A tryptophan on one of the target's helices marked the binding site, with acidic side chains nearby and a patch of leucines and tyrosines leading to a short strand. The target was a toxin, or possibly one domain of it, and the binder was a nanobody.

Target sequence: MANYKLTNKAVQDLTNIWDYTFDKWSEDQADKYYNLLLDTCRDIANNPKLGKNYEGVRPDLFGLKTNRHIVFYRKLDDSIVEITRILHDRMDLKNRISE

Starting nanobody: QVQLQESGGGLVQAGGSLRLSCAASGRGSRLAVRGWYRQAPGKEREFVATIASDGSTNYADSVKGRFTISRDNAKNTVYLQMNSLKPEDTAVYYCAAARPFYGLSVEAFGQLFQYWGQGTQVTVSS

Residues are numbered sequentially along each chain, not by an antibody scheme. All structures and binding effects were computed predictions, and experiments might show otherwise.

The first step made P100W and L112W in CDR3 of the starting design, the initial incumbent. Pro100 had touched target Asp31 and Asn35, and Leu112 target Leu38. Following these mutations, predicted binding was weaker. Trp100 met target Asn35 and Trp112 target Tyr4 and Leu6, but the binder shifted and lost its salt bridges to Asp19, perhaps to accommodate the larger rings.

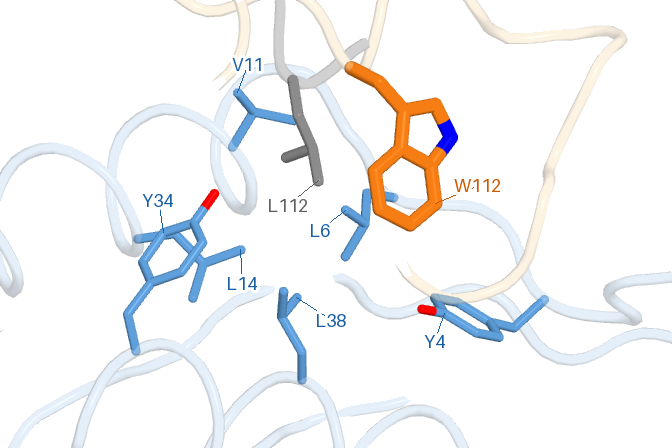
L112W near target Tyr4, Leu6 and Leu38, with the old side chain gray, the new one orange and target residues blue. Throughout, dashed lines are the polar contacts of just the one model drawn; the text goes by what most predictions agree on, which may be fewer bonds.

The next step paired P100R with Q114S, replacing the proline beside target Asp31 and a glutamine hydrogen-bonded to target Thr15. The pair amounted to a large predicted downgrade. No reliable pose emerged, so contacts could not explain it.

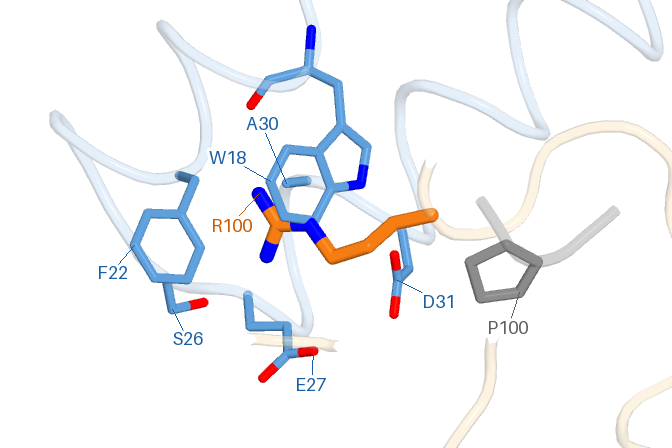
P100R, overlaid on the incumbent's pose, near target Trp18, Glu27 and Asp31.

R27S and G103N came next. In CDR1, Arg27 had lain against target Trp18 and Phe22 and formed salt bridges with Asp19 and Asp23; the backbone of Gly103 had bonded to target Arg42. The computed verdict was strongly detrimental, and the binder's position became uncertain. Serine has neither arginine's reach nor its charge, a plausible cause, though G103N may have contributed.

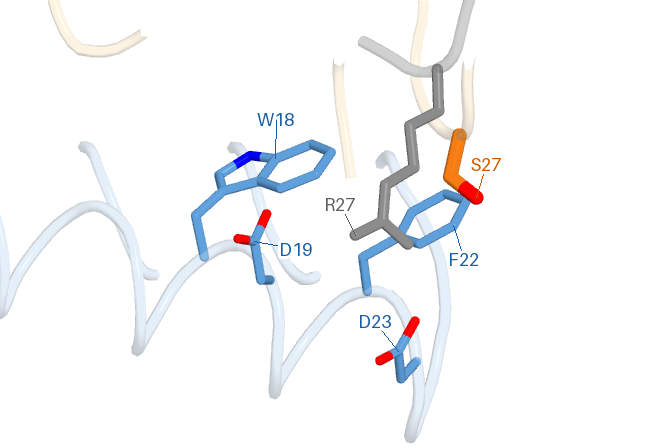
R27S beside target Trp18, Asp19, Phe22 and Asp23.

In CDR3, F101Y and L104Q replaced a phenylalanine that grazed target Asn35 and Leu38 and a leucine resting on target Leu38 and Arg42. When introduced, they improved predicted binding, and both were carried forward. Tyr101 packed against target Leu38 and hydrogen-bonded to Asp39 and Arg42, while Gln104 stayed against that arginine. A ring with a polar tip probably suited this border between hydrophobic and charged surface.

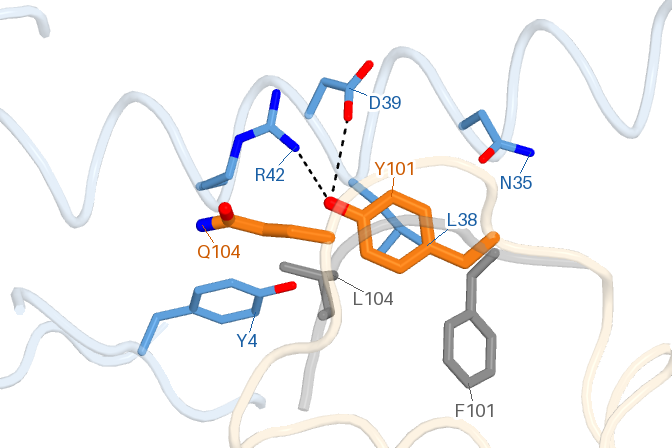
F101Y and L104Q near target Leu38, Asp39 and Arg42.

The fifth step combined R30S, R99Y, A108I and Q114G. Arg30 had lacked a steady partner, Arg99 had lain on target Trp18 and Tyr34, Ala108 on target Tyr4, and Gln114 had touched target Val11 and Thr15. Following these mutations, modelled binding was stronger, and the variant became the incumbent.

Ser30 touched target Trp18 and hydrogen-bonded to Glu27. Tyr99 kept the aromatic contacts and bonded to target Asp19, as binder Tyr115 now did too. Ile108 lay on target Tyr4, while Gly114 made little contact. The new bonds to acidic residues may have helped, but no single mutation could be credited.

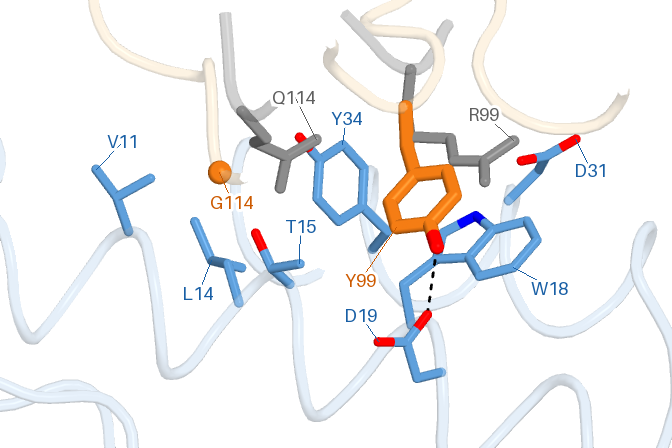
R99Y and Q114G near target Thr15, Trp18, Asp19 and Tyr34.

S30R, Y99R, I108L and G110A then replaced the binder's partners for target Glu27, Asp19 and Tyr4, along with a glycine that had none. The set was a large predicted downgrade. Arg30 formed salt bridges with target Glu27, Asp28 and Asp31, and Leu108 still met target Tyr4, but Arg99 left target Asp19. The added charge pairs apparently did not repay what was lost.

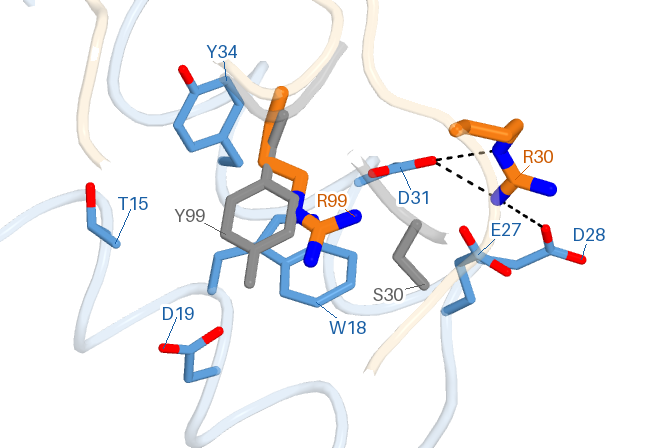
Y99R and S30R near target Trp18, Asp19, Glu27, Asp28 and Asp31.

Another step joined G28T, Y99R, G110R and G114Q. The glycines had made little or no contact, whereas Tyr99 had engaged target Trp18, Asp19 and Tyr34. The predicted verdict was detrimental. Gln114 bonded to target Thr15 and Tyr34, but binder positions 99 and 115 both lost their bonds to target Asp19, probably a poor exchange.

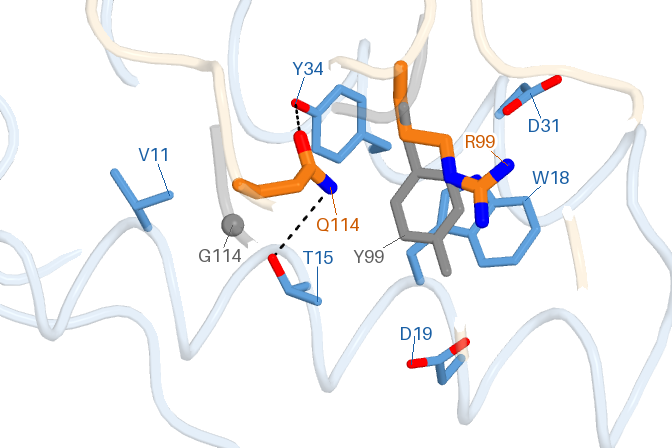
Y99R and G114Q near target Thr15, Asp19 and Tyr34.

S30P, Y102F, G114R and Y115D followed. Ser30 had bonded to target Glu27, Tyr102 to target Asp31 and Tyr115 to target Asp19, while Gly114 had only brushed the helix. Introduced together, they greatly impaired predicted binding. Those hydrogen bonds all vanished, although Arg114 paired with target Asp19. Their loss was a likely cause, and Asp115 may also have been repelled by the acidic surface.

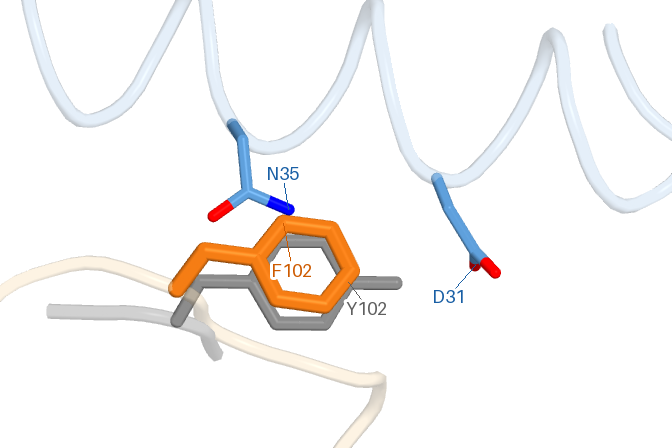
Y102F beside target Asp31 and Asn35.

Y99F and Y115F removed only the hydroxyls through which these tyrosines had bonded to target Asp19. Following the change, predicted binding was far weaker. Phe99 still lay on target Trp18 and Tyr34, and Phe115 on target Thr15. Since the rings stayed in contact, the result suggested that one or both hydrogen bonds mattered.

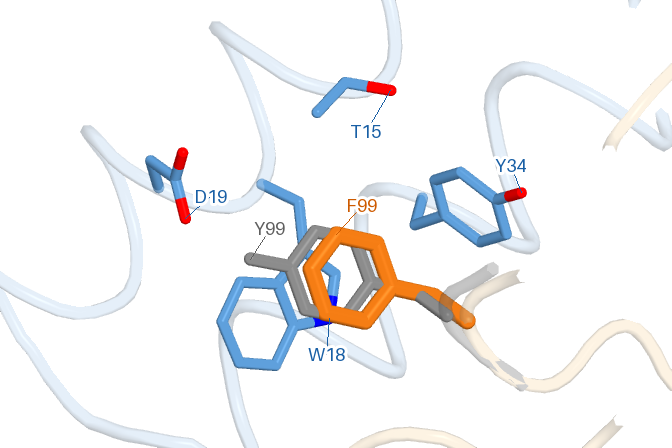
Y99F among target Thr15, Trp18, Asp19 and Tyr34.

The tenth step made R27N, G103R, I108L and L112Q. Arg27 had paired with target Asp19 and Asp23, Gly103 had skimmed target Asn35, and Ile108 and Leu112 together had covered target Tyr4, Leu6 and Leu38. This was a severe predicted downgrade, leaving no dependable model of the complex. Lost salt bridges or a polar group in the hydrophobic patch were possible causes.

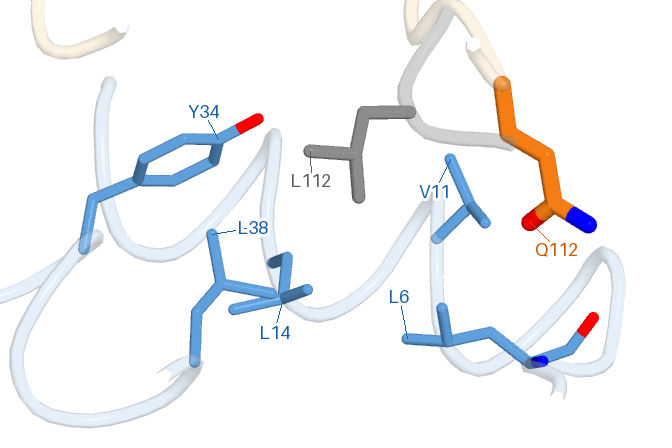
L112Q, overlaid on the incumbent's pose, near target Leu6, Tyr34 and Leu38.

A52L and D54S in CDR2 were then combined with Y99R and V106L. Of the old residues, only Tyr99 had held the target, at Trp18, Asp19 and Tyr34. The modelled verdict was detrimental. The other new residues found no steady partners, and Arg99 again missed target Asp19, the most visible explanation.

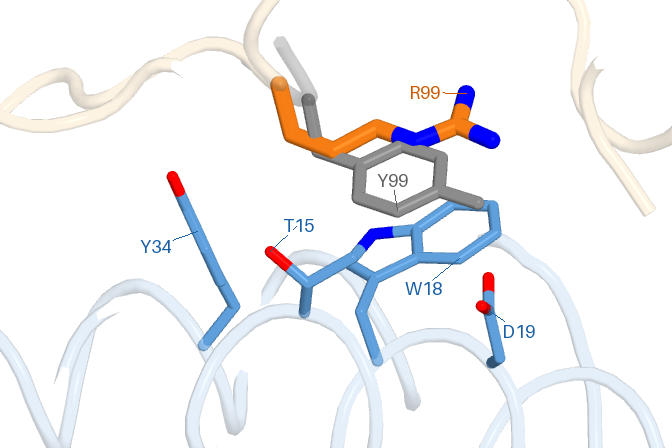
Y99R near target Trp18, Asp19 and Tyr34.

Q111I and L112F replaced a glutamine bonded to the backbone of target Tyr4 and Leu6, and a leucine against target Leu6 and Leu38. Once introduced, they impaired predicted binding. Phe112 kept that packing and added target Tyr4, but Ile111 only grazed target Val11. An isoleucine side chain cannot hydrogen-bond to a strand, which probably contributed.

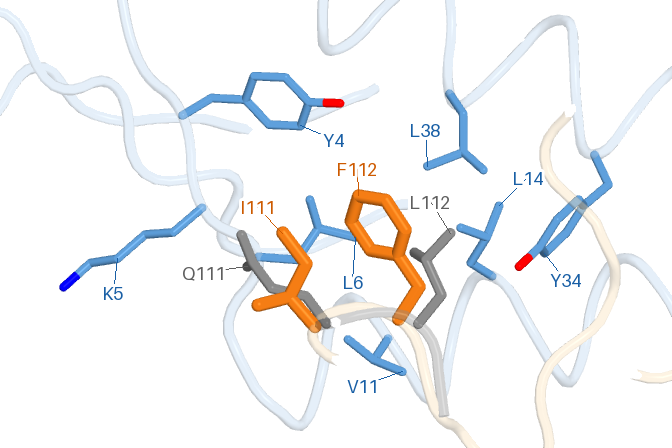
L112F and Q111I near target Tyr4, Lys5, Leu6 and Leu38.

S30R and Y99R were next tried by themselves, replacing the hydroxyl groups bonded to target Glu27 and Asp19. Following this pair, computed binding was weaker. Arg30 again formed its salt bridges, while Arg99 lost target Asp19. The decline was smaller than in the sixth step, suggesting that I108L, G110A or both had added to the cost there.

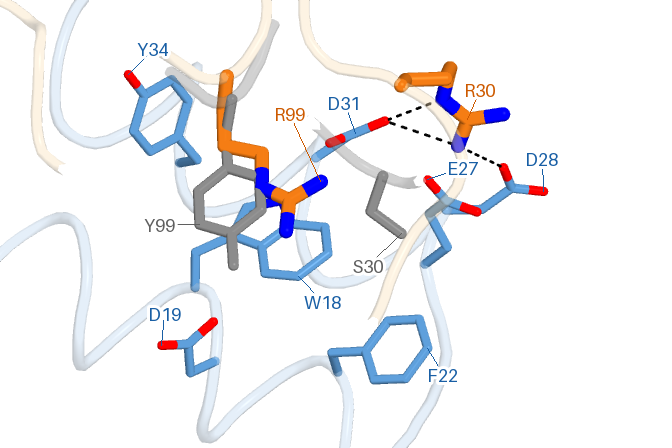
Y99R and S30R near target Trp18, Asp19, Glu27 and Asp31.

S30Y, Y99P, Y102L and S105Y replaced the binder's hydrogen-bond partners for target Glu27, Asp19 and Asp31, plus a serine without steady contact. The set was roughly neutral for predicted binding, and the incumbent stayed. Tyr30 covered target Trp18, Phe22 and Glu27, Pro99 kept target Trp18 and Tyr34, and Leu102 made little contact. Tyr105 engaged target Asn35, Leu38, Asp39 and Arg42. The new tyrosines may have offset the losses, so Tyr99 did not appear indispensable.

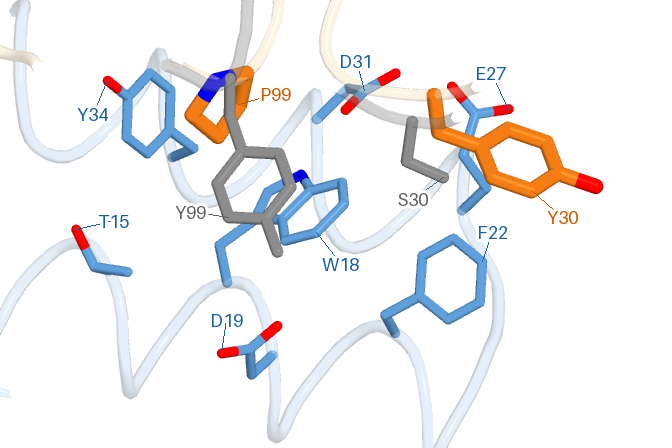
Y99P and S30Y near target Trp18, Phe22, Glu27 and Tyr34.

Y99R and G110R put arginines in place of the tyrosine bonded to target Asp19 and a glycine with no lasting contact. The predicted verdict was strongly detrimental. Arg99 exchanged target Asp19 for salt bridges with Glu27 and Asp31, while Arg110 found no partner. Positive charge alone seemed insufficient, though the contacts did not clearly explain the size of the loss.

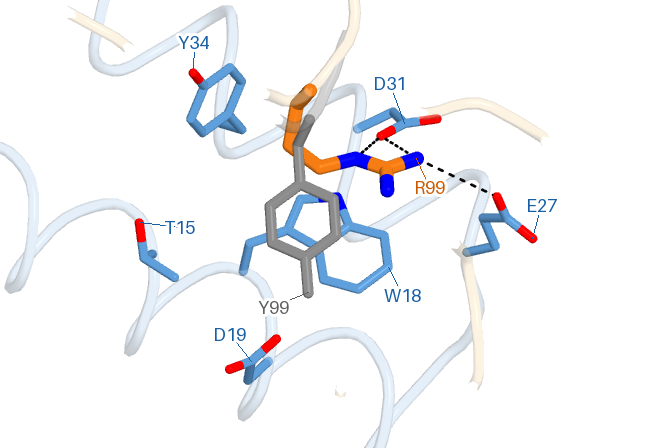
Y99R near target Trp18, Asp19, Glu27 and Asp31.

A52L in CDR2 and F109I in CDR3 changed residues that had made no steady contact with the target. When introduced, they improved predicted binding and gave a new incumbent. Neither new residue engaged the target, and binder Gln111 lost some packing against the strand, so contacts did not explain the gain. An effect on loop shape was possible.

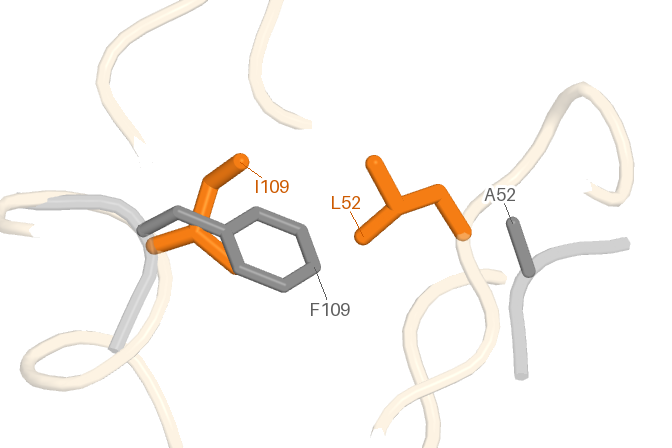
A52L and F109I, with no target residue close enough to be drawn.

R27G and F113H removed the arginine spanning target Trp18, Asp19, Phe22 and Asp23, and a phenylalanine lightly touching target Val11. The pair was a large predicted downgrade, and the binder could not be placed with confidence. Losing the arginine was the likelier cause, although it was never mutated alone.

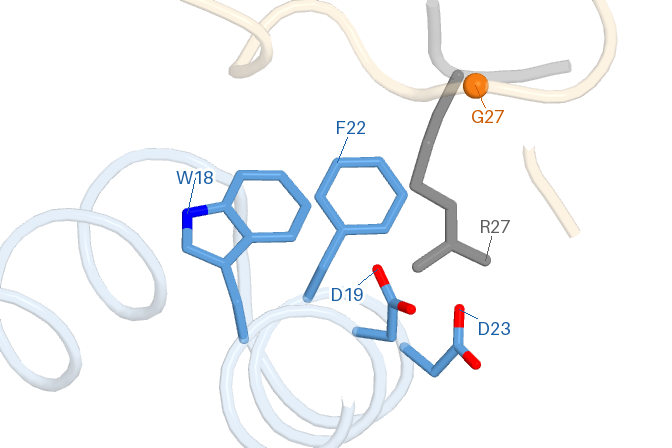
R27G, overlaid on the incumbent's pose, beside target Trp18, Asp19, Phe22 and Asp23.

The best design came from the sixteenth step and was predicted to bind far better than the start. It carried R30S, A52L, R99Y, F101Y, L104Q, A108I, F109I and Q114G.

Final nanobody: QVQLQESGGGLVQAGGSLRLSCAASGRGSSLAVRGWYRQAPGKEREFVATILSDGSTNYADSVKGRFTISRDNAKNTVYLQMNSLKPEDTAVYYCAAAYPYYGQSVEIIGQLFGYWGQGTQVTVSS

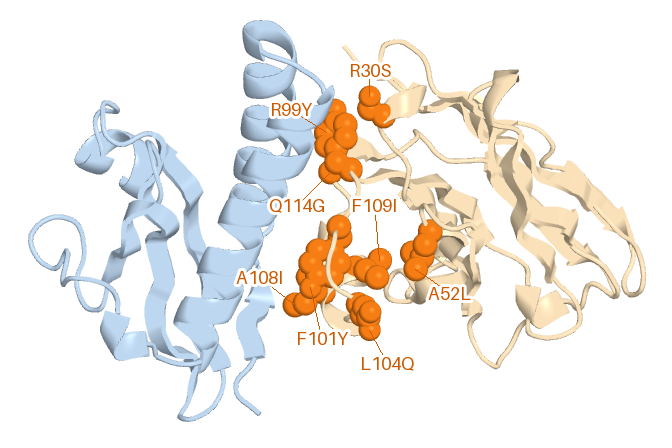
The final complex, with the target pale blue, the binder pale orange and side chains that differ from the start as orange spheres.

The predictions favored a binder that covered target Trp18 while bonding to the acids around it. That meant arginine at binder position 27, serine at 30, and tyrosines at 99 and 115 whose hydroxyls reached target Asp19. Along CDR3, they favored Pro100 and Tyr102 against target Asp31 and Asn35, Tyr101 and Leu112 on target Leu38, Ile108 on target Tyr4, and the amide of Gln111 bonded to the target's strand.

Because mutations always came in groups, these preferences remained inferences. The changes the predictions disfavored were shortening binder Arg27, removing both hydroxyls at 99 and 115, putting large rings or a polar group at 112, and returning arginine to 30 and 99, even where it made new salt bridges.